Side-chain replacements in a minibinder against a DUF1311 protein

The starting design is a 71-residue, three-helix minibinder, and its target is a DUF1311 domain-containing protein from Enterobacterales. All structures and binding effects here are computed, not measured, and may be mistaken.

Target sequence: MKIKLLALLICLPVVSFAKEPQTCNSSMQSHPDMIDCIQTSTKKIEDSIKEIITKSGKEYSIDMAFYNSQRKSISERCSLYNSMEGQRTDLIENQCEYDGVEQLNDFIKTYMKTVDNY

Starting design: SEMLDFAYVLEQELDERERRILERALEAWLRYLREADRYFGGRLEEIRMQIMMAEAMLSMVRELIREAENN

Co-folded model of the target and the binder:
């Protein structure tokens, strides 16, 4: 998929895309290095969510079953971009995964703040 | 605006195959958002706003797919 698909990613979800979406692009020399950086960043957020659930999940009624369901849904959506042709399809798919996981993290943190401010 | 930018790309930059892929992606995104909305008991307004936006986008995509089938 061409630059058109990247433009569609910019037009999708408002909250996640209001943040700095490209943490890995300025210093990367190669396509594999950029993908590795994105995947590592995604993993860090995943681990942070799992830590929140482990430490505070019972208090906020957030469990691993919910996380696993949402994570699977993120991957199902993002994998659809692999069926498009074009340069950088794998970068787009990995960026989609990162954005989805960051959005889930934001939902969880916003919910916890909502409960705390009750 | 984001909806005008979306409409432009949808109408002017995507072919029918790409529109069907986008349709499937929006459907998957809506399932994700609706599950989260139920789980959080409707307390996150930003999820509800994203559902409304995604529904509008999906409606636009489906209309163009339908129009192409009629031509």

The binder's second helix lies along the target, running from target Met84 past Arg77 and Gln70 to Phe66. The following loop and the third helix cover target Phe107 and its neighbours, while the first helix meets target Lys4 and Leu8. Each variant makes one replacement in the binder and is compared with the baseline, the best design up to that point.

1. What does Y32F do? Binder Tyr32, in the second helix, rests against target Gln70, Ser73, Ile74 and Phe107, with a hydrogen bond to Gln103 and a backbone hydrogen bond to Gln70. Result: The variant ranks far lower, and no reliable bound arrangement emerges. Phenylalanine lacks the hydroxyl, so the link to Gln103 may matter in this particular setting.

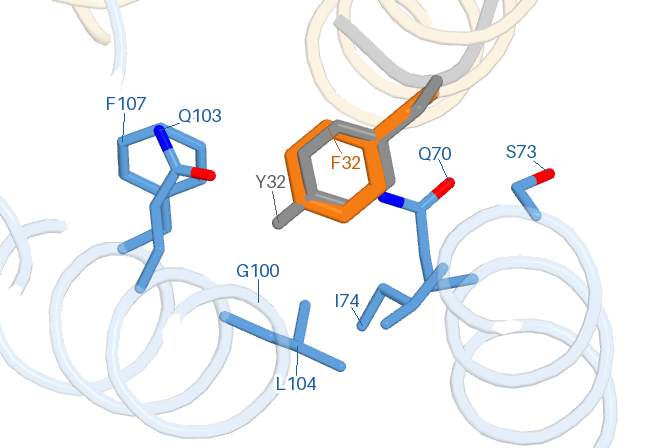
Y32F near target Gln70, Ile74, Gln103 and Phe107, with the old side chain in gray, the new one in orange and target residues in blue. Each close-up shows one of several predicted models, with close polar atoms joined by dashes; the text goes by what most predictions agree on, which may be fewer bonds.

2. How does W29Q fare? Binder Trp29, also in the second helix, leans on target Arg77. Result: It is predicted to bind better and becomes the baseline. Gln29 keeps that contact and adds a hydrogen bond to Arg77, whose charged tip plausibly suits an amide oxygen. Elsewhere, binder Gln50 gains contact with target Val15, while binder Arg24 leaves target Leu80 and binder Tyr39 loses its hydrogen bonds to target Asp63.

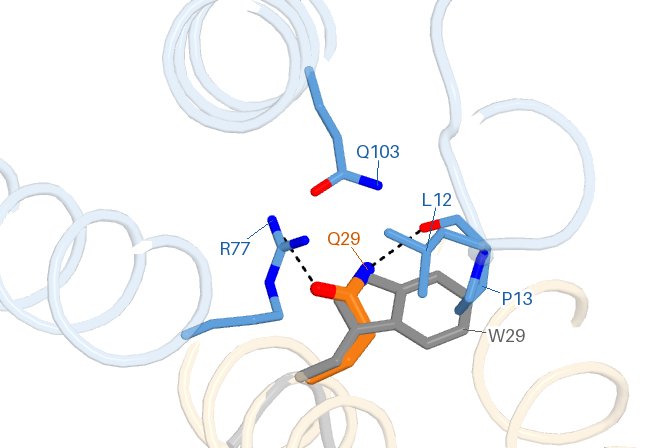
W29Q beside target Arg77 and Gln103.

3. What happens with L44I? Binder Leu44, in the loop after the second helix, touches target Phe107, Thr110 and Tyr111. Result: The ranking is about the same, and leucine stays. Ile44 keeps Thr110 and Tyr111 but loses Phe107. Binder Phe40 meanwhile reaches target Ile108, and binder Tyr39 bonds to the backbone of target Asp63, which may offset the loss.

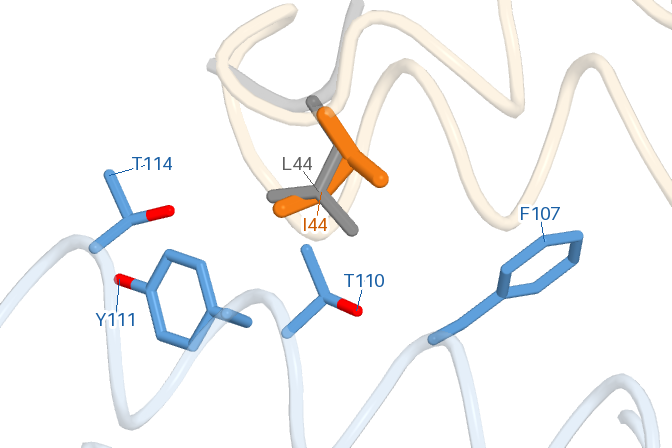
L44I with target Phe107, Thr110, Tyr111 and Thr114.

4. What follows from Y39A? Binder Tyr39, late in the second helix, lies against target Phe66 and hydrogen-bonds to the backbone of target Ser61. Result: This variant ranks far lower and cannot be placed on the target with confidence. Alanine offers neither a ring nor a hydroxyl, and either loss could be responsible.

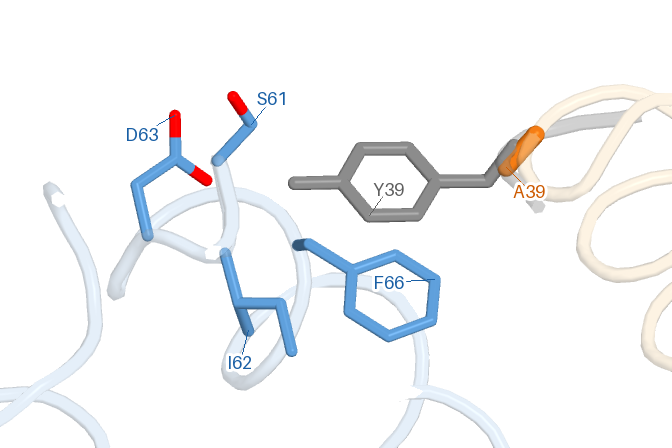
Y39A, laid onto the baseline's pose, near target Ser61, Ile62, Asp63 and Phe66.

5. What is the effect of E35Y? Binder Glu35, in the second helix, accepts a hydrogen bond from target Ser69. Result: Predicted binding is far worse, with no dependable model of the complex. A bulky neutral ring is probably a poor substitute for a flexible carboxylate facing this polar stretch of helix.

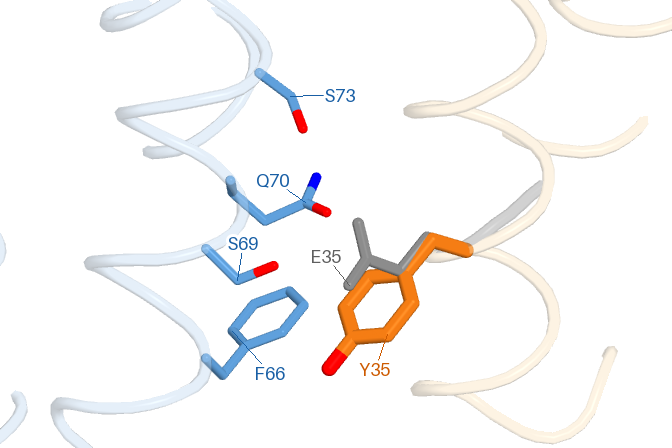
E35Y, laid onto the baseline's pose, near target Phe66, Ser69, Gln70 and Ser73.

6. Where does Q50A leave the design? Binder Gln50, in the third helix, touches target Val15 and hydrogen-bonds to target Gln103. Result: It ranks about level, so the baseline is kept. Ala50 only grazes Gln103, while hydrogen bonds appear from binder Tyr39 to the target Asp63 backbone and from binder Glu46 to target Thr110. The glutamine's contacts seem dispensable, or are made up for elsewhere.

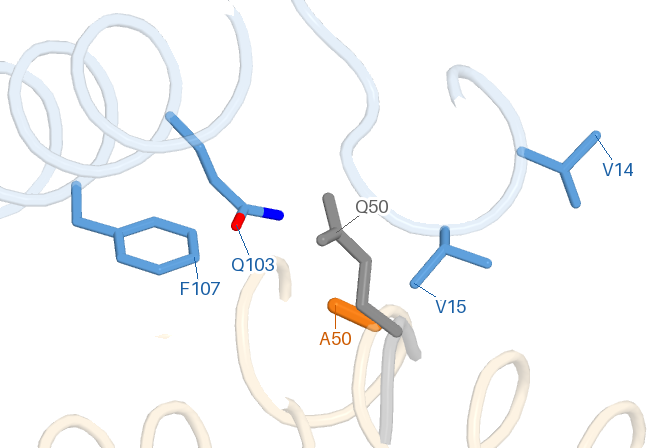
Q50A with target Val14, Val15, Gln103 and Phe107.

7. How does F40Y compare? Binder Phe40, at the end of the second helix, sits against target Phe66 and Tyr111. Result: The variant ranks far lower, and its position on the target is uncertain. The site appears particular about shape, and an added hydroxyl may find neither room nor a partner among these rings.

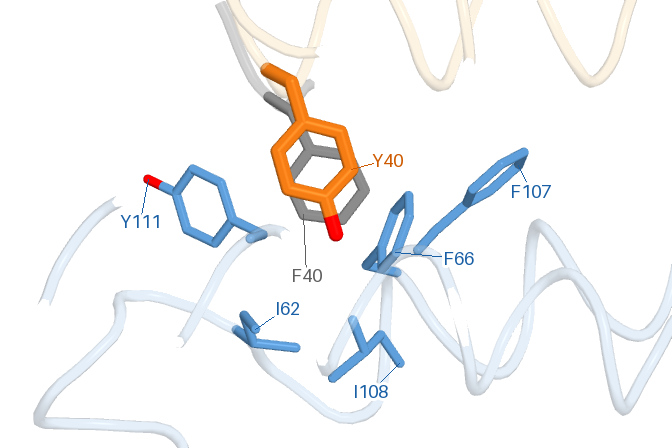
F40Y, laid onto the baseline's pose, among target Ile62, Phe66, Phe107, Ile108 and Tyr111.

8. What does E35H bring? The replacement again concerns binder Glu35, the hydrogen-bond partner of target Ser69. Result: Histidine is predicted to bind far worse and yields no trustworthy placement. Like tyrosine it can form hydrogen bonds, so that ability alone looks insufficient. Glutamate's charge, reach or flexibility may be what counts.

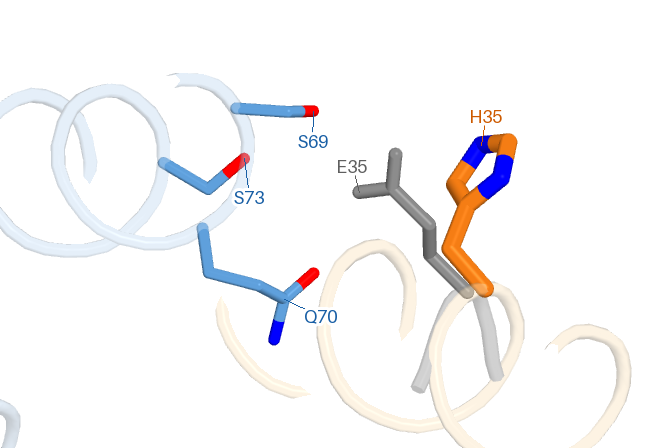
E35H, laid onto the baseline's pose, near target Ser69, Gln70 and Ser73.

9. What comes of F40L? Leucine takes the place of the binder ring that contacts target Phe66 and Tyr111. Result: The ranking falls far below the baseline, without a convincing bound structure. Leucine is nonpolar but smaller and not flat. Together with the tyrosine variant, this suggests that the site prefers the size and shape of a plain phenyl ring.

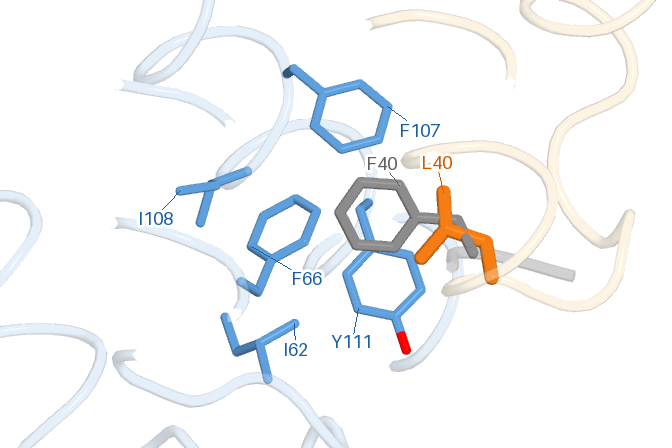
F40L among target Ile62, Phe66, Phe107, Ile108 and Tyr111.

10. How does the design respond to I21F? Binder Ile21, early in the second helix, touches target Met84. Result: The variant ranks lower and is dropped. Phe21 reaches target Leu80 and Tyr81 as well as Met84, and binder Phe40 gains target Phe107 and Ile108. However, binder Arg17 loses its hydrogen bond to the target Ser83 backbone, and binder Gln50 leaves target Val15. The larger ring may shift the helix at a cost that outweighs the extra contact.

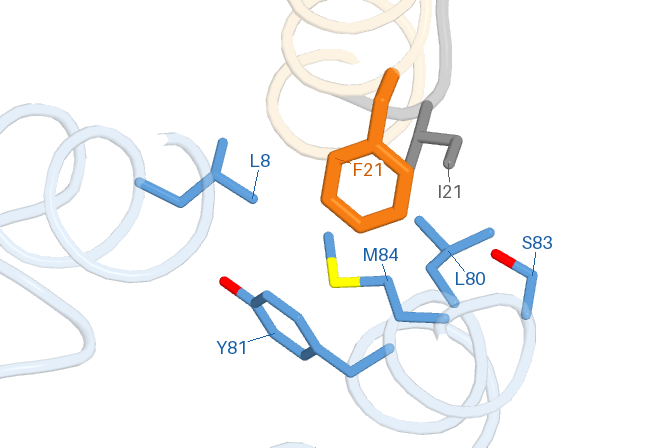
I21F with target Leu8, Leu80, Tyr81, Ser83 and Met84.

11. What does the charge reversal E23R do? Binder Glu23, in the second helix, has no lasting contact with the target. Result: Predicted binding is essentially unchanged, and glutamate is retained. Arg23 also stays clear of the target, which probably explains the tolerance. Binder Arg24 picks up target Leu80, while binder Gln50 loses target Val15.

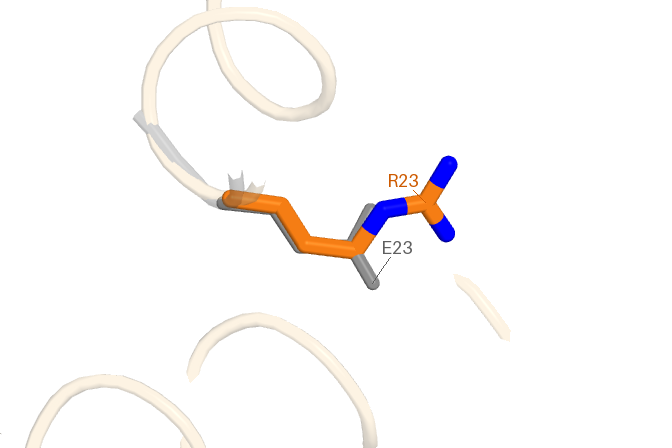
E23R, with no target residue close enough to be drawn.

12. What happens with E13Q? Binder Glu13, in the first helix, touches target Lys4 in the starting design but has no steady partner in the current baseline. Result: It ranks far lower, and no reliable complex is found. The contacts do not explain this. A longer-range attraction to Lys4 is conceivable, but remains a guess.

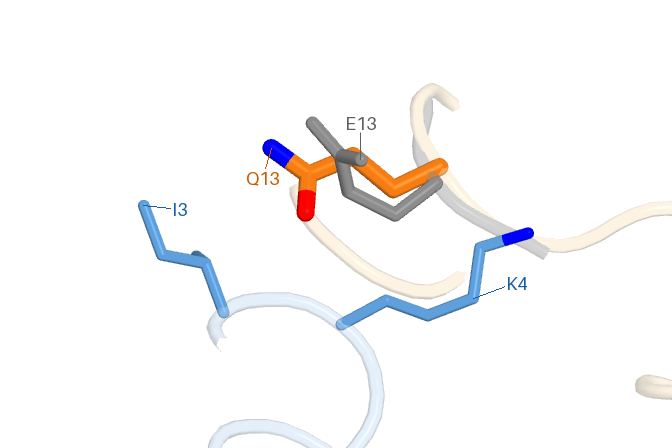
E13Q, laid onto the baseline's pose, near target Ile3 and Lys4.

13. How does Y32F fare with Gln29 in place? In this baseline, binder Tyr32 contacts target Gln70, Ser73, Ile74 and Phe107, without its original hydrogen bonds. Result: This time the variant ranks higher, and it becomes the baseline. Phe32 keeps those contacts, touches target Gln103 and restores the backbone hydrogen bond to Gln70. Binder Arg24, Tyr39 and Phe40 regain target Leu80, the Asp63 backbone and Phe107 respectively, though binder Gln50 leaves target Val15. A hydroxyl that no longer bonds to Gln103 may be a burden, which would explain why the same replacement has opposite outcomes beside Trp29 and Gln29.

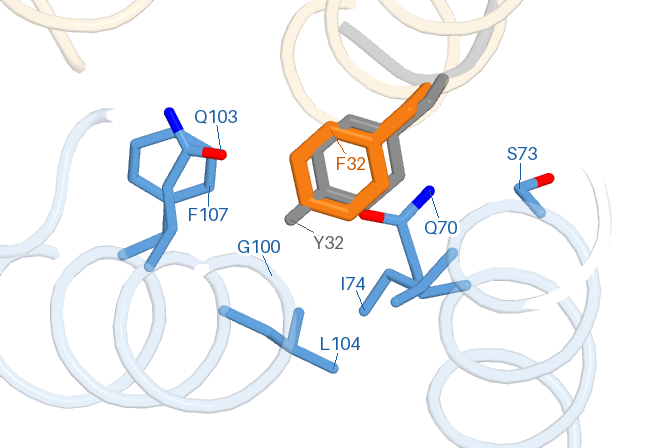
Y32F with target Gln70, Ser73, Ile74, Gln103 and Phe107.

14. What is the effect of V9E? Binder Val9, in the first helix, makes a nonpolar contact with target Leu8. Result: The two designs rank about equally, so valine stays. Glu9 finds no steady partner on the target, suggesting that valine's contact contributes little.

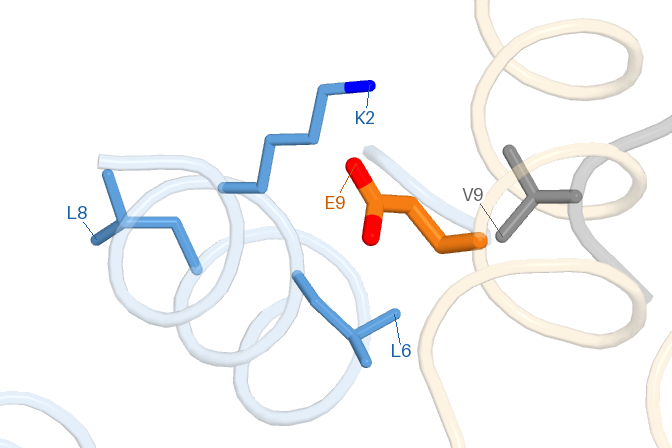
V9E near target Lys2, Leu6 and Leu8.

15. How does Q29Y compare? Binder Gln29 lies against target Arg77 and hydrogen-bonds to it. Result: Tyrosine is predicted to bind better and is carried forward with Phe32. Tyr29 still lies against Arg77, loses the hydrogen bond to it, and now touches and hydrogen-bonds to target Gln103. Binder Phe32 loses its contact with Gln103, and binder Gln50 its hydrogen bond there. Tyrosine probably gains by spanning Arg77 and Gln103, which neither tryptophan nor glutamine does in these models.

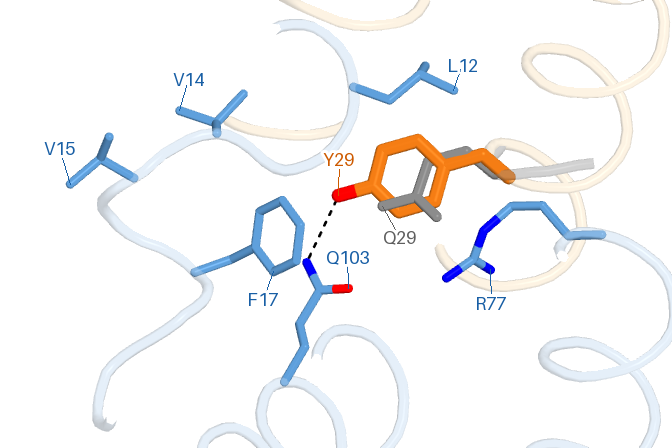
Q29Y with target Leu12, Val14, Phe17, Arg77 and Gln103.

16. What follows from E46F? Binder Glu46, in the third helix, touches target Phe107 and sits near the like charge of target Asp106. Result: The variant ranks far lower and is set aside. Phe46 removes the charge pairing and contacts target Phe107 and Thr110, and binder Phe32 regains target Gln103. Yet binder Glu13 loses target Lys4, binder Leu22 loses target Leu12, and binder Glu35 loses a hydrogen bond to target Gln70. These distant losses suggest that the ring disturbs how the whole binder sits.

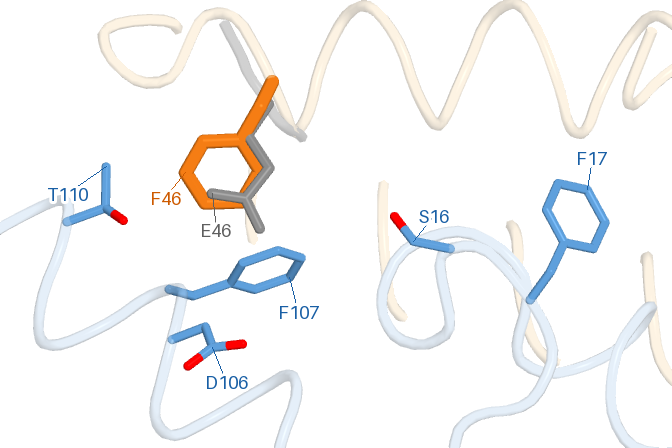
E46F near target Phe17, Asp106, Phe107 and Thr110.

17. What does E46Y do? Tyrosine replaces the same binder glutamate, next to target Phe107 and Asp106. Result: Predicted binding is far worse, and the model settles on no credible placement. With both rings faring poorly, aromatic bulk seems to cost more here than relieving the charge repulsion can repay.

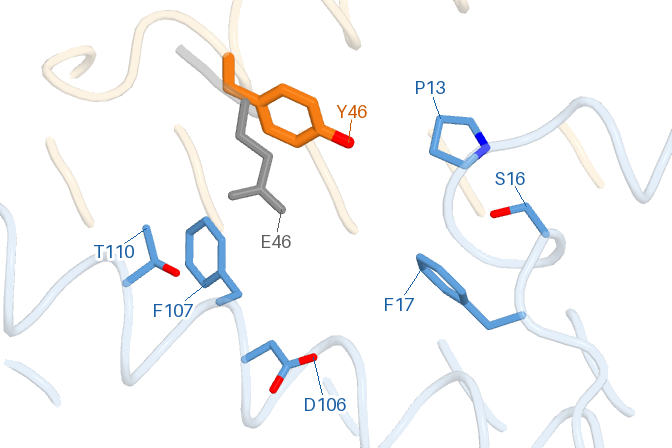
E46Y, laid onto the baseline's pose, near target Phe17, Asp106, Phe107 and Thr110.

The best design overall is variant 15, which differs from the start by W29Y and Y32F. It ranks far higher than the starting design, and its interface is predicted with confidence.

Final design: SEMLDFAYVLEQELDERERRILERALEAYLRFLREADRYFGGRLEEIRMQIMMAEAMLSMVRELIREAENN

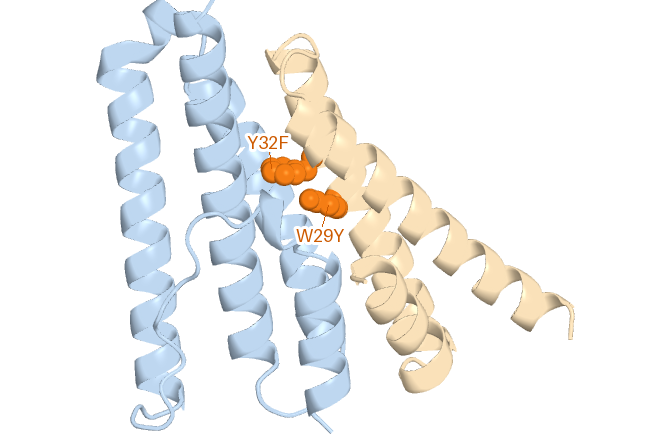
The final complex, with the target in pale blue, the binder in pale orange and the side chains that differ from the start as orange spheres.

What does this target want from a binder? The predictions favor an interface carried by the second helix. At binder position 29 they favor tyrosine, spanning target Arg77 and Gln103. At 32 they favor phenylalanine against target Ile74 and Phe107, though not alongside the original Trp29. Binder Glu35 supplies a carboxylate for target Ser69 and Gln70, binder Tyr39 offers a ring to target Phe66 and hydrogen bonds to the Ser61 to Asp63 loop, and binder Phe40 fits a nonpolar patch that includes target Phe66, Phe107 and Tyr111.

Binder positions 9, 23, 44 and 50 tolerate the replacements tried, without gain. The predictions argue against the rings tried at 21, 35 and 46, alanine at 39, tyrosine or leucine at 40, and, for unclear reasons, glutamine at 13. They favor a close match of shape and hydrogen-bond partners over simply adding contact, and a replacement is best judged together with its neighbours.